# Designing a minibinder for a poly(hydroxyalkanoate) granule-associated protein

The target is the poly(hydroxyalkanoate) granule-associated protein from an Actinomycetes bacterium.

Target sequence: MFEAIKYFSVFAFNAADKMEETAHEIAEKRRERMEAFRKQQKEMAERMREKFEEQRSEVSGKAREQILQVLAETGVATKSEVDELKTMISELSVKVDLLAATAKKK

Starting binder: SDEGLTDEERAVIGMVFVLGAIKRVMVLIRQISRLLDGPSPLSNAIAADRVAEAIEVIEFGLGQERGITPDEARTLRRARRVLQRLQREMRAAS

All structures and binding effects described here are predicted by computer, not measured.

## Round 1

Problem: What follows from changing F to Y at position 17, in binder helix 1?

Solution: The replacement is predicted to be tolerated, without gain, so the starting design remains the parent sequence. Either ring rests against target Q41 and A45, and the added hydroxyl finds no hydrogen-bond partner there.

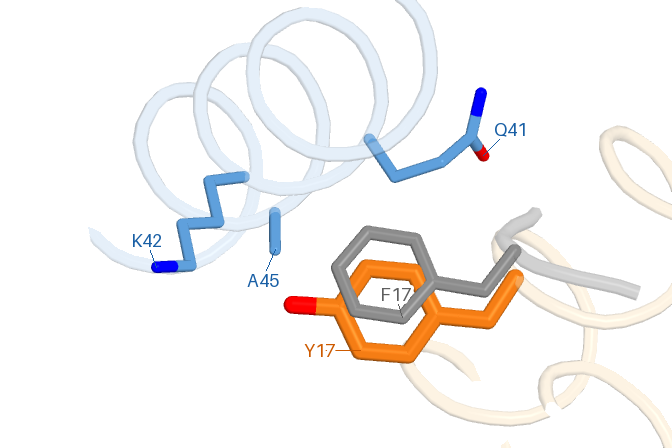
F to Y at position 17, with the old side chain gray, the new one orange, and target Q41, K42 and A45 blue. These views use one predicted model apiece and draw its polar contacts as dashes; a bond that most other predictions lack is treated as absent in the text.

## Round 2

Problem: How does the binder fare with E to D at position 9, K to R at position 23 and A to S at position 45?

Solution: It scores level with the parent sequence, which stays. The shorter D9 gives up packing against target F52 but keeps the R56 salt bridge and adds one to R49. Binder R23 trades target E81 for a hydrogen bond to the G75 backbone, and binder S45 loses target M19. Gains and losses may cancel.

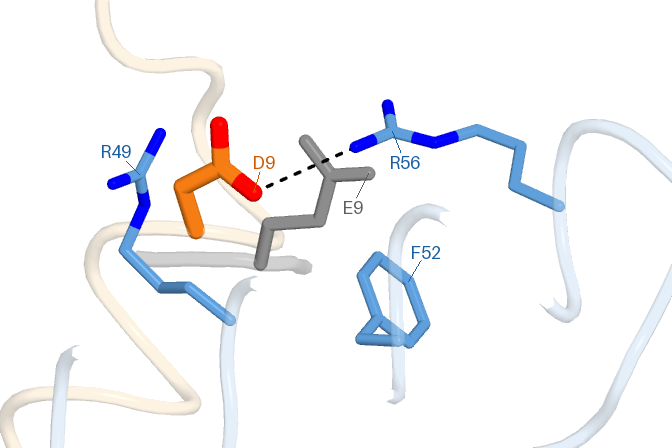
E to D at position 9 near target R49, F52 and R56, with the old binder overlaid on the new pose.

## Round 3

Problem: Does E to D at position 56, in helix 2, make a difference?

Solution: The modelled interaction is essentially unchanged, and the replacement is not kept. The shorter acid still touches target M34 but loses its salt bridge to target R30, suggesting that this bridge is dispensable.

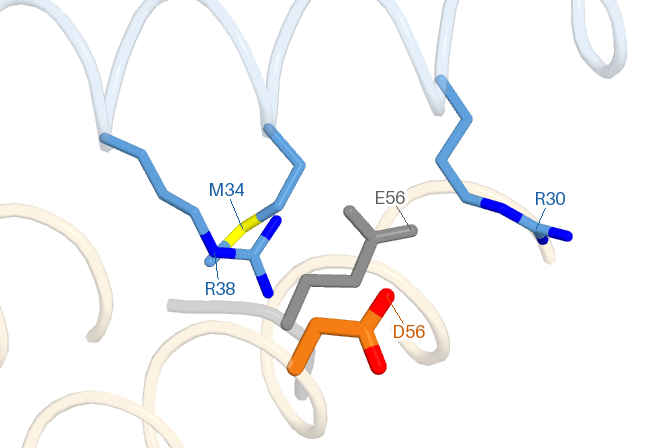
E to D at position 56 beside target R30, M34 and R38.

## Round 4

Problem: What happens with L to D at position 5, I to L at position 22 and A to P at position 45?

Solution: The set is predicted to be tolerated but is not carried forward. In the binder's opening loop, D5 loses leucine's contacts with target R49 and F52. Binder L22 moves from target E81 to V82, while the proline loses target M19. New contacts elsewhere, including a hydrogen bond to target K95, may compensate.

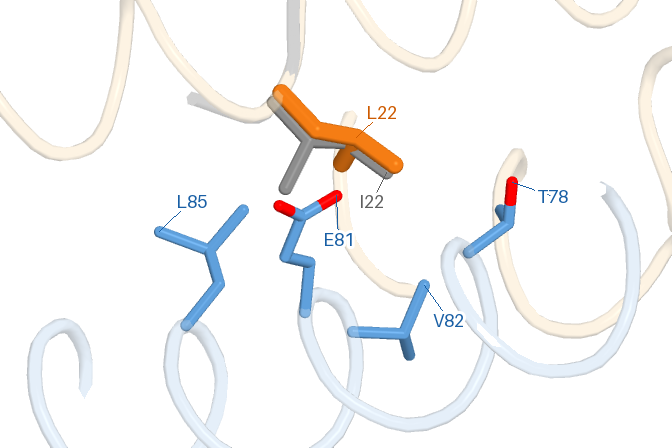
I to L at position 22 among target T78, E81, V82 and L85.

## Round 5

Problem: What is the effect of L to I at position 42, in helix 2?

Solution: Predicted binding stays about the same, as does the parent sequence's place as the best so far. Leucine touches target A16, whereas isoleucine has no steady partner, so that small hydrophobic contact appears to contribute little.

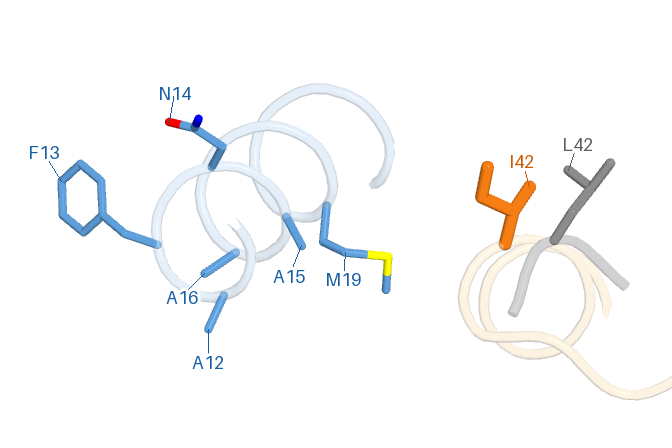
L to I at position 42 near target F13, A16 and M19.

## Round 6

Problem: How does D to G at position 2, in the opening loop, compare?

Solution: The variant scores alongside the parent sequence and is set aside. The aspartate only grazes target R49 and glycine makes no lasting contact, so there is probably little to lose.

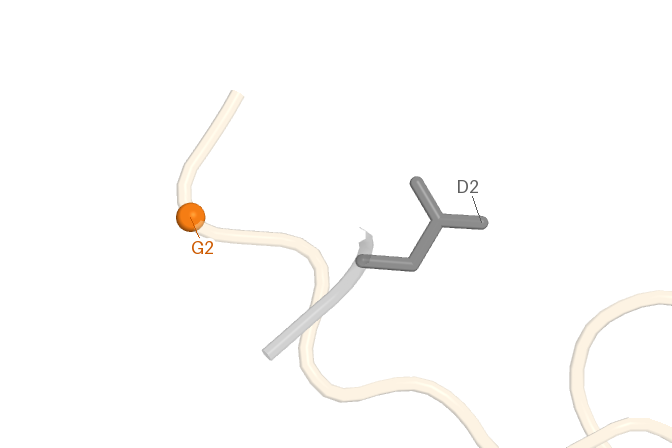
D to G at position 2, with the old binder overlaid on the new pose and no target residue close enough to draw.

## Round 7

Problem: What results from E to D at position 8, E to Y at position 9 and T to D at position 75?

Solution: The combination is predicted to be damaging and is dropped. The pose shifts, and helix 1 loses salt bridges to target R64 and R56, although the tyrosine lies against R49 and F52. In helix 3, D75 leaves target V82 and L85 for K86. A charge may suit that hydrophobic patch poorly, but no single replacement can be blamed.

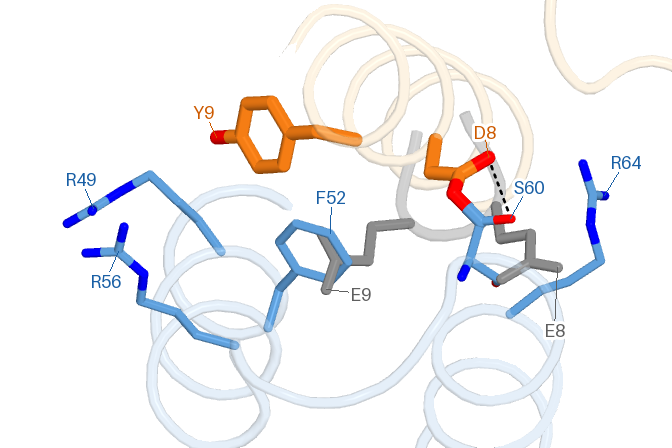
E to Y at position 9 and E to D at position 8 near target R49, F52, R56 and R64.

## Round 8

Problem: What does D to Y at position 71, in helix 3, do?

Solution: It is predicted to be neutral, leaving the parent sequence in place. The salt bridge to target K86 gives way to ring packing against V82 and K86, plus a hydrogen bond to D83. This looks like an even exchange.

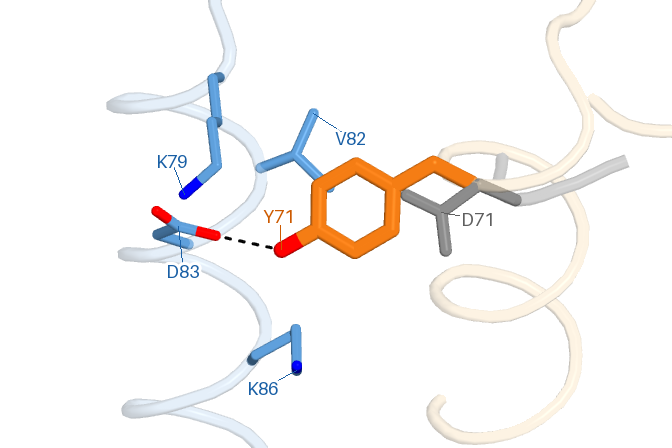
D to Y at position 71 beside target K79, V82, D83 and K86.

## Round 9

Problem: How do E to D at position 8, R to Q at position 24 and L to I at position 83 fare together?

Solution: They are predicted to be tolerated, and none is kept. Binder D8 loses the salt bridge to target R64, while position 83 still only brushes target L92. Glutamine retains contact with target F37 and removes a positive charge near target R33, but that relief brings no net gain in this combination.

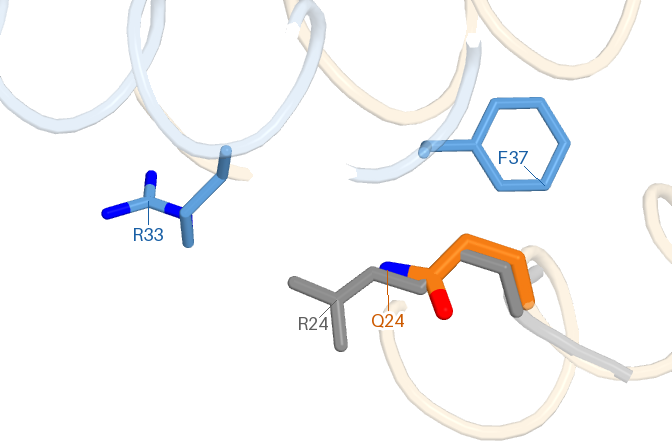
R to Q at position 24 near target R33 and F37.

## Round 10

Problem: What is expected from E to W at position 9, in helix 1?

Solution: The modelled interaction holds steady, and the parent sequence stands. Tryptophan leans on target R49, giving up F52 and the R56 salt bridge. An acid at binder position 9 therefore seems optional.

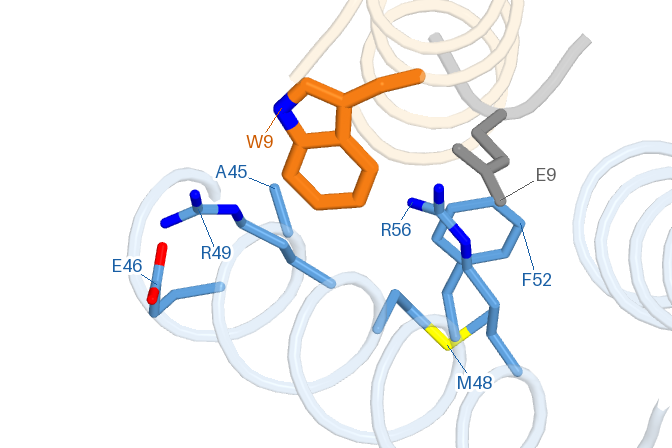
E to W at position 9 near target M48, R49, F52 and R56.

## Round 11

Problem: Does V to R at position 25, in helix 1, alter the prediction?

Solution: The variant is a comparable predicted binder and is not adopted. Valine scarcely reaches target L85, while the longer arginine lies against it. Placing a charge near a hydrophobic residue may offset the extra packing.

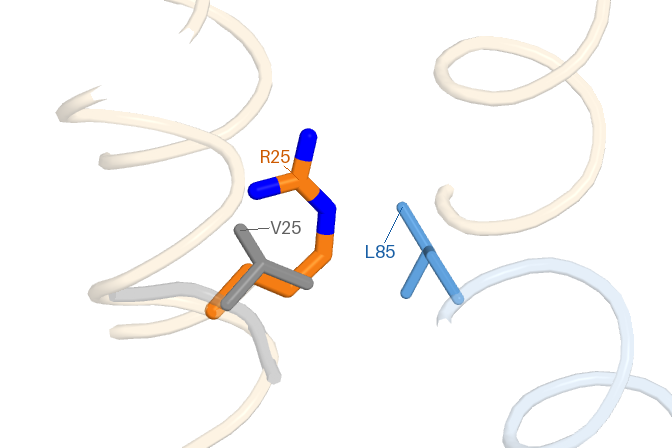
V to R at position 25 beside target L85.

## Round 12

Problem: What comes of G to D at position 4, G to M at position 20 and I to L at position 22?

Solution: Predicted binding hardly moves, so the parent sequence is retained. Binder D4 preserves a backbone hydrogen bond to target R56, which needs no particular side chain. Methionine reaches target Q40, Q41 and M44, and the leucine contacts L85 in place of E81. The contacts do not explain why this added packing brings no benefit.

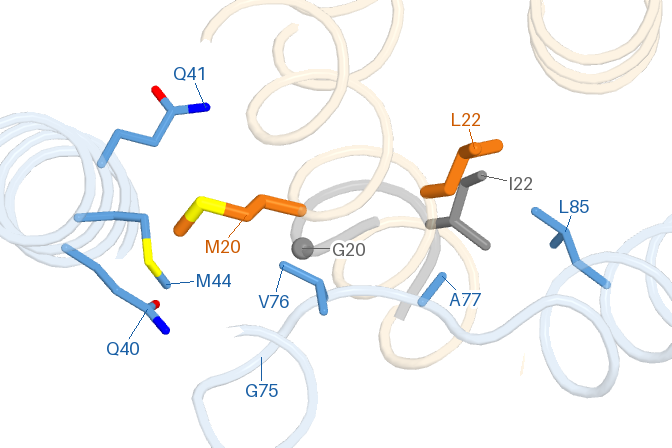
G to M at position 20 and I to L at position 22 with target Q40, Q41, M44 and L85.

## Round 13

Problem: How does the design respond to R to Y at position 24, in helix 1?

Solution: The replacement is predicted to stabilize the complex and enters the parent sequence. Arginine touches target F37 but sits near the like-charged R33. Tyrosine removes that charge, keeps F37 and adds M34. Since glutamine also removes the charge in round 9, without gain in that combination, aromatic packing probably matters too.

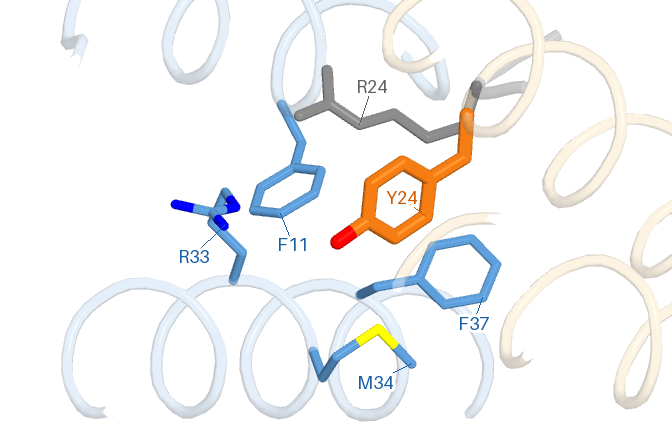
R to Y at position 24 among target F11, R33, M34 and F37.

## Round 14

Problem: What happens when helix 1 takes M to F at position 26, R to N at position 30 and R to G at position 34?

Solution: The modelled interaction gets weaker, and all three are discarded. Phenylalanine keeps target E84, L85 and M88 but loses E81. Asparagine still touches target M88 but cannot form a salt bridge with E84, and glycine removes a glancing contact with M19. Thinner contact with the target's acids may contribute, though the replacements are not tested separately.

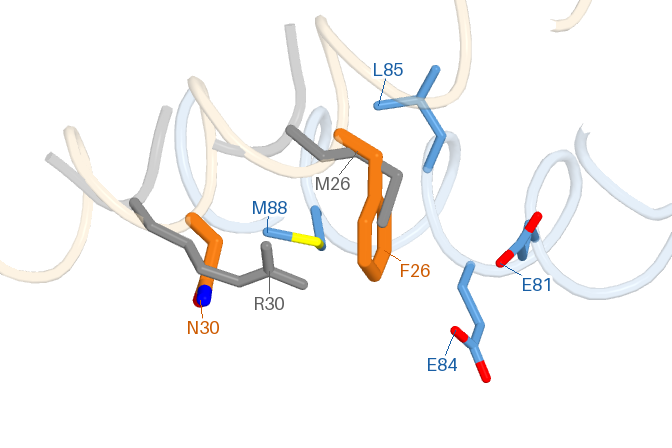
M to F at position 26 and R to N at position 30 facing target E81, E84, L85 and M88.

## Round 15

Problem: What is the joint effect of E to R at position 9, K to M at position 23 and V to R at position 82?

Solution: The variant scores below the parent sequence and is not kept. Binder R9 pairs with target E53, giving up bridges to R56 and R64 and packing against F52 and L68. Methionine loses lysine's bridge to target E81. Binder R82 keeps target I89 and hydrogen-bonds to S93 but loses L92. Any of these losses could contribute.

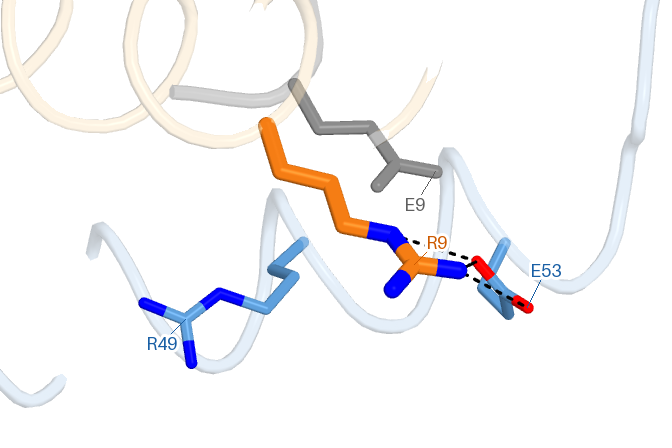
E to R at position 9 near target R49 and E53, with the old binder overlaid on the new pose.

## Round 16

Problem: What does G to S at position 20, in helix 1, change?

Solution: The modelled interaction gets stronger, and S20 joins Y24 in the parent sequence. Glycine hardly meets target F37 and Q41, whereas serine settles against F8 and F37 and hydrogen-bonds to Q41. That bond, absent with methionine in round 12, may explain the gain.

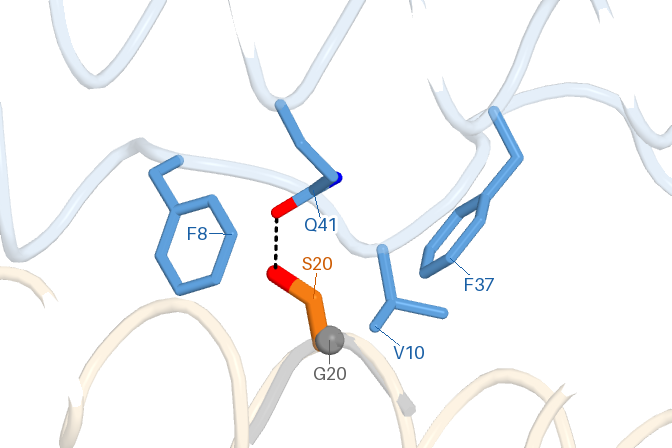
G to S at position 20 among target F8, V10, F37 and Q41.

## Round 17

Problem: How do M to R at position 26, L to R at position 42 and E to I at position 72 compare with the parent sequence?

Solution: Together they are predicted to be advantageous, and all three are carried forward. Binder R26 preserves packing against target E84, L85 and M88 and adds a salt bridge to E81, a plausible match for this partly acidic, partly hydrophobic surface. Binder R42 reaches target M19, while I72 keeps target T78 but loses V82. The gain comes despite binder R30 losing its bridge to target E84, and cannot be assigned to one replacement.

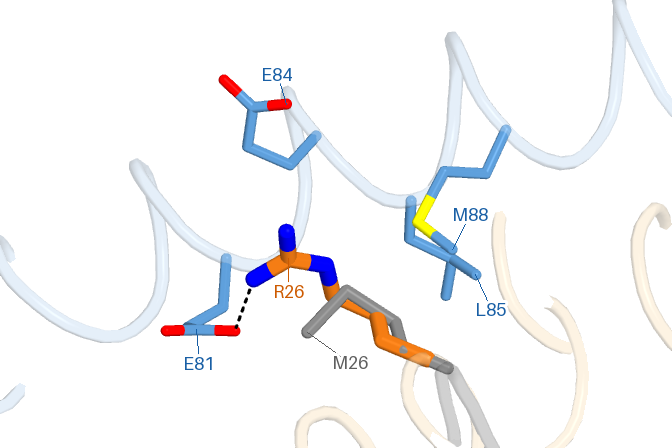
M to R at position 26 facing target E81, E84, L85 and M88.

## Round 18

Problem: What follows from S to R at position 20, R to S at position 42 and T to P at position 75?

Solution: The set is predicted to be tolerated but does not displace the parent sequence. Binder R20 trades target F37 for M44 while keeping the Q41 hydrogen bond, consistent with that bond mattering more than size. Binder S42 contacts target L99 instead of M19, and the proline retains target V82 while swapping L85 for K86.

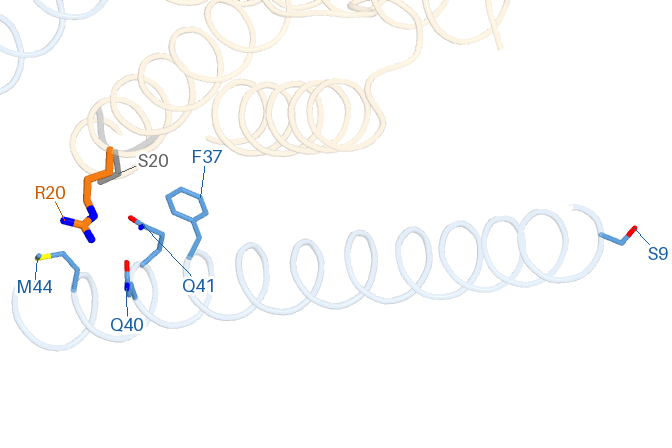
S to R at position 20 near target F37, Q40, Q41 and M44.

## Round 19

Problem: What is the effect of E to A at position 53, in helix 2?

Solution: It is predicted to destabilize the complex, so glutamate stays. Alanine still touches target R30 but loses M34 and the salt bridge to R33. This basic patch probably favors both the reach and the charge of glutamate.

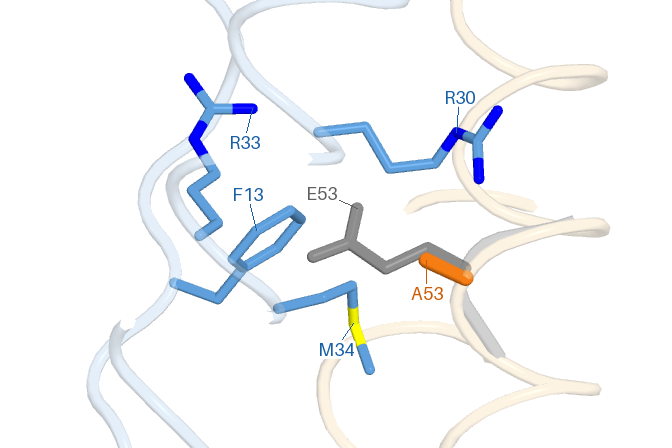
E to A at position 53 beside target F13, R30, R33 and M34.

## What the target wants from a binder

The best design comes from round 17 and is a far better predicted binder than the start. It carries S20, Y24, R26, R42 and I72.

Final binder: SDEGLTDEERAVIGMVFVLSAIKYVRVLIRQISRLLDGPSPRSNAIAADRVAEAIEVIEFGLGQERGITPDIARTLRRARRVLQRLQREMRAAS

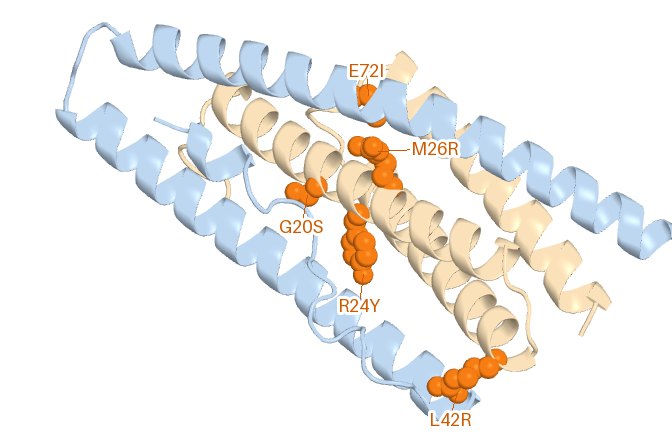
The final complex, with the target pale blue, the binder pale orange and side chains that differ from the start as orange spheres.

The predictions most clearly favor three binder features: an aromatic ring at position 24 against target M34 and F37, a hydrogen-bonding side chain at 20 for target Q41, and glutamate at 53 for target R33. They also favor arginine at 26 facing target E81, though only as tested alongside binder R42 and I72.

Hydrophobic side chains supply much of the remaining modelled interface. Binder V12, I13 and V16 cover the patch around target M48 and F52, while binder I29, A79, V82 and L86 line the target helix from M88 to V96.

The predictions argue against trimming position 53 to alanine. Less certainly, since the evidence comes from combinations, they disfavor charges at 75 or 82 and the removal of several salt bridges at once. Extra bulk at 9, 25 or 71 offers no predicted advantage.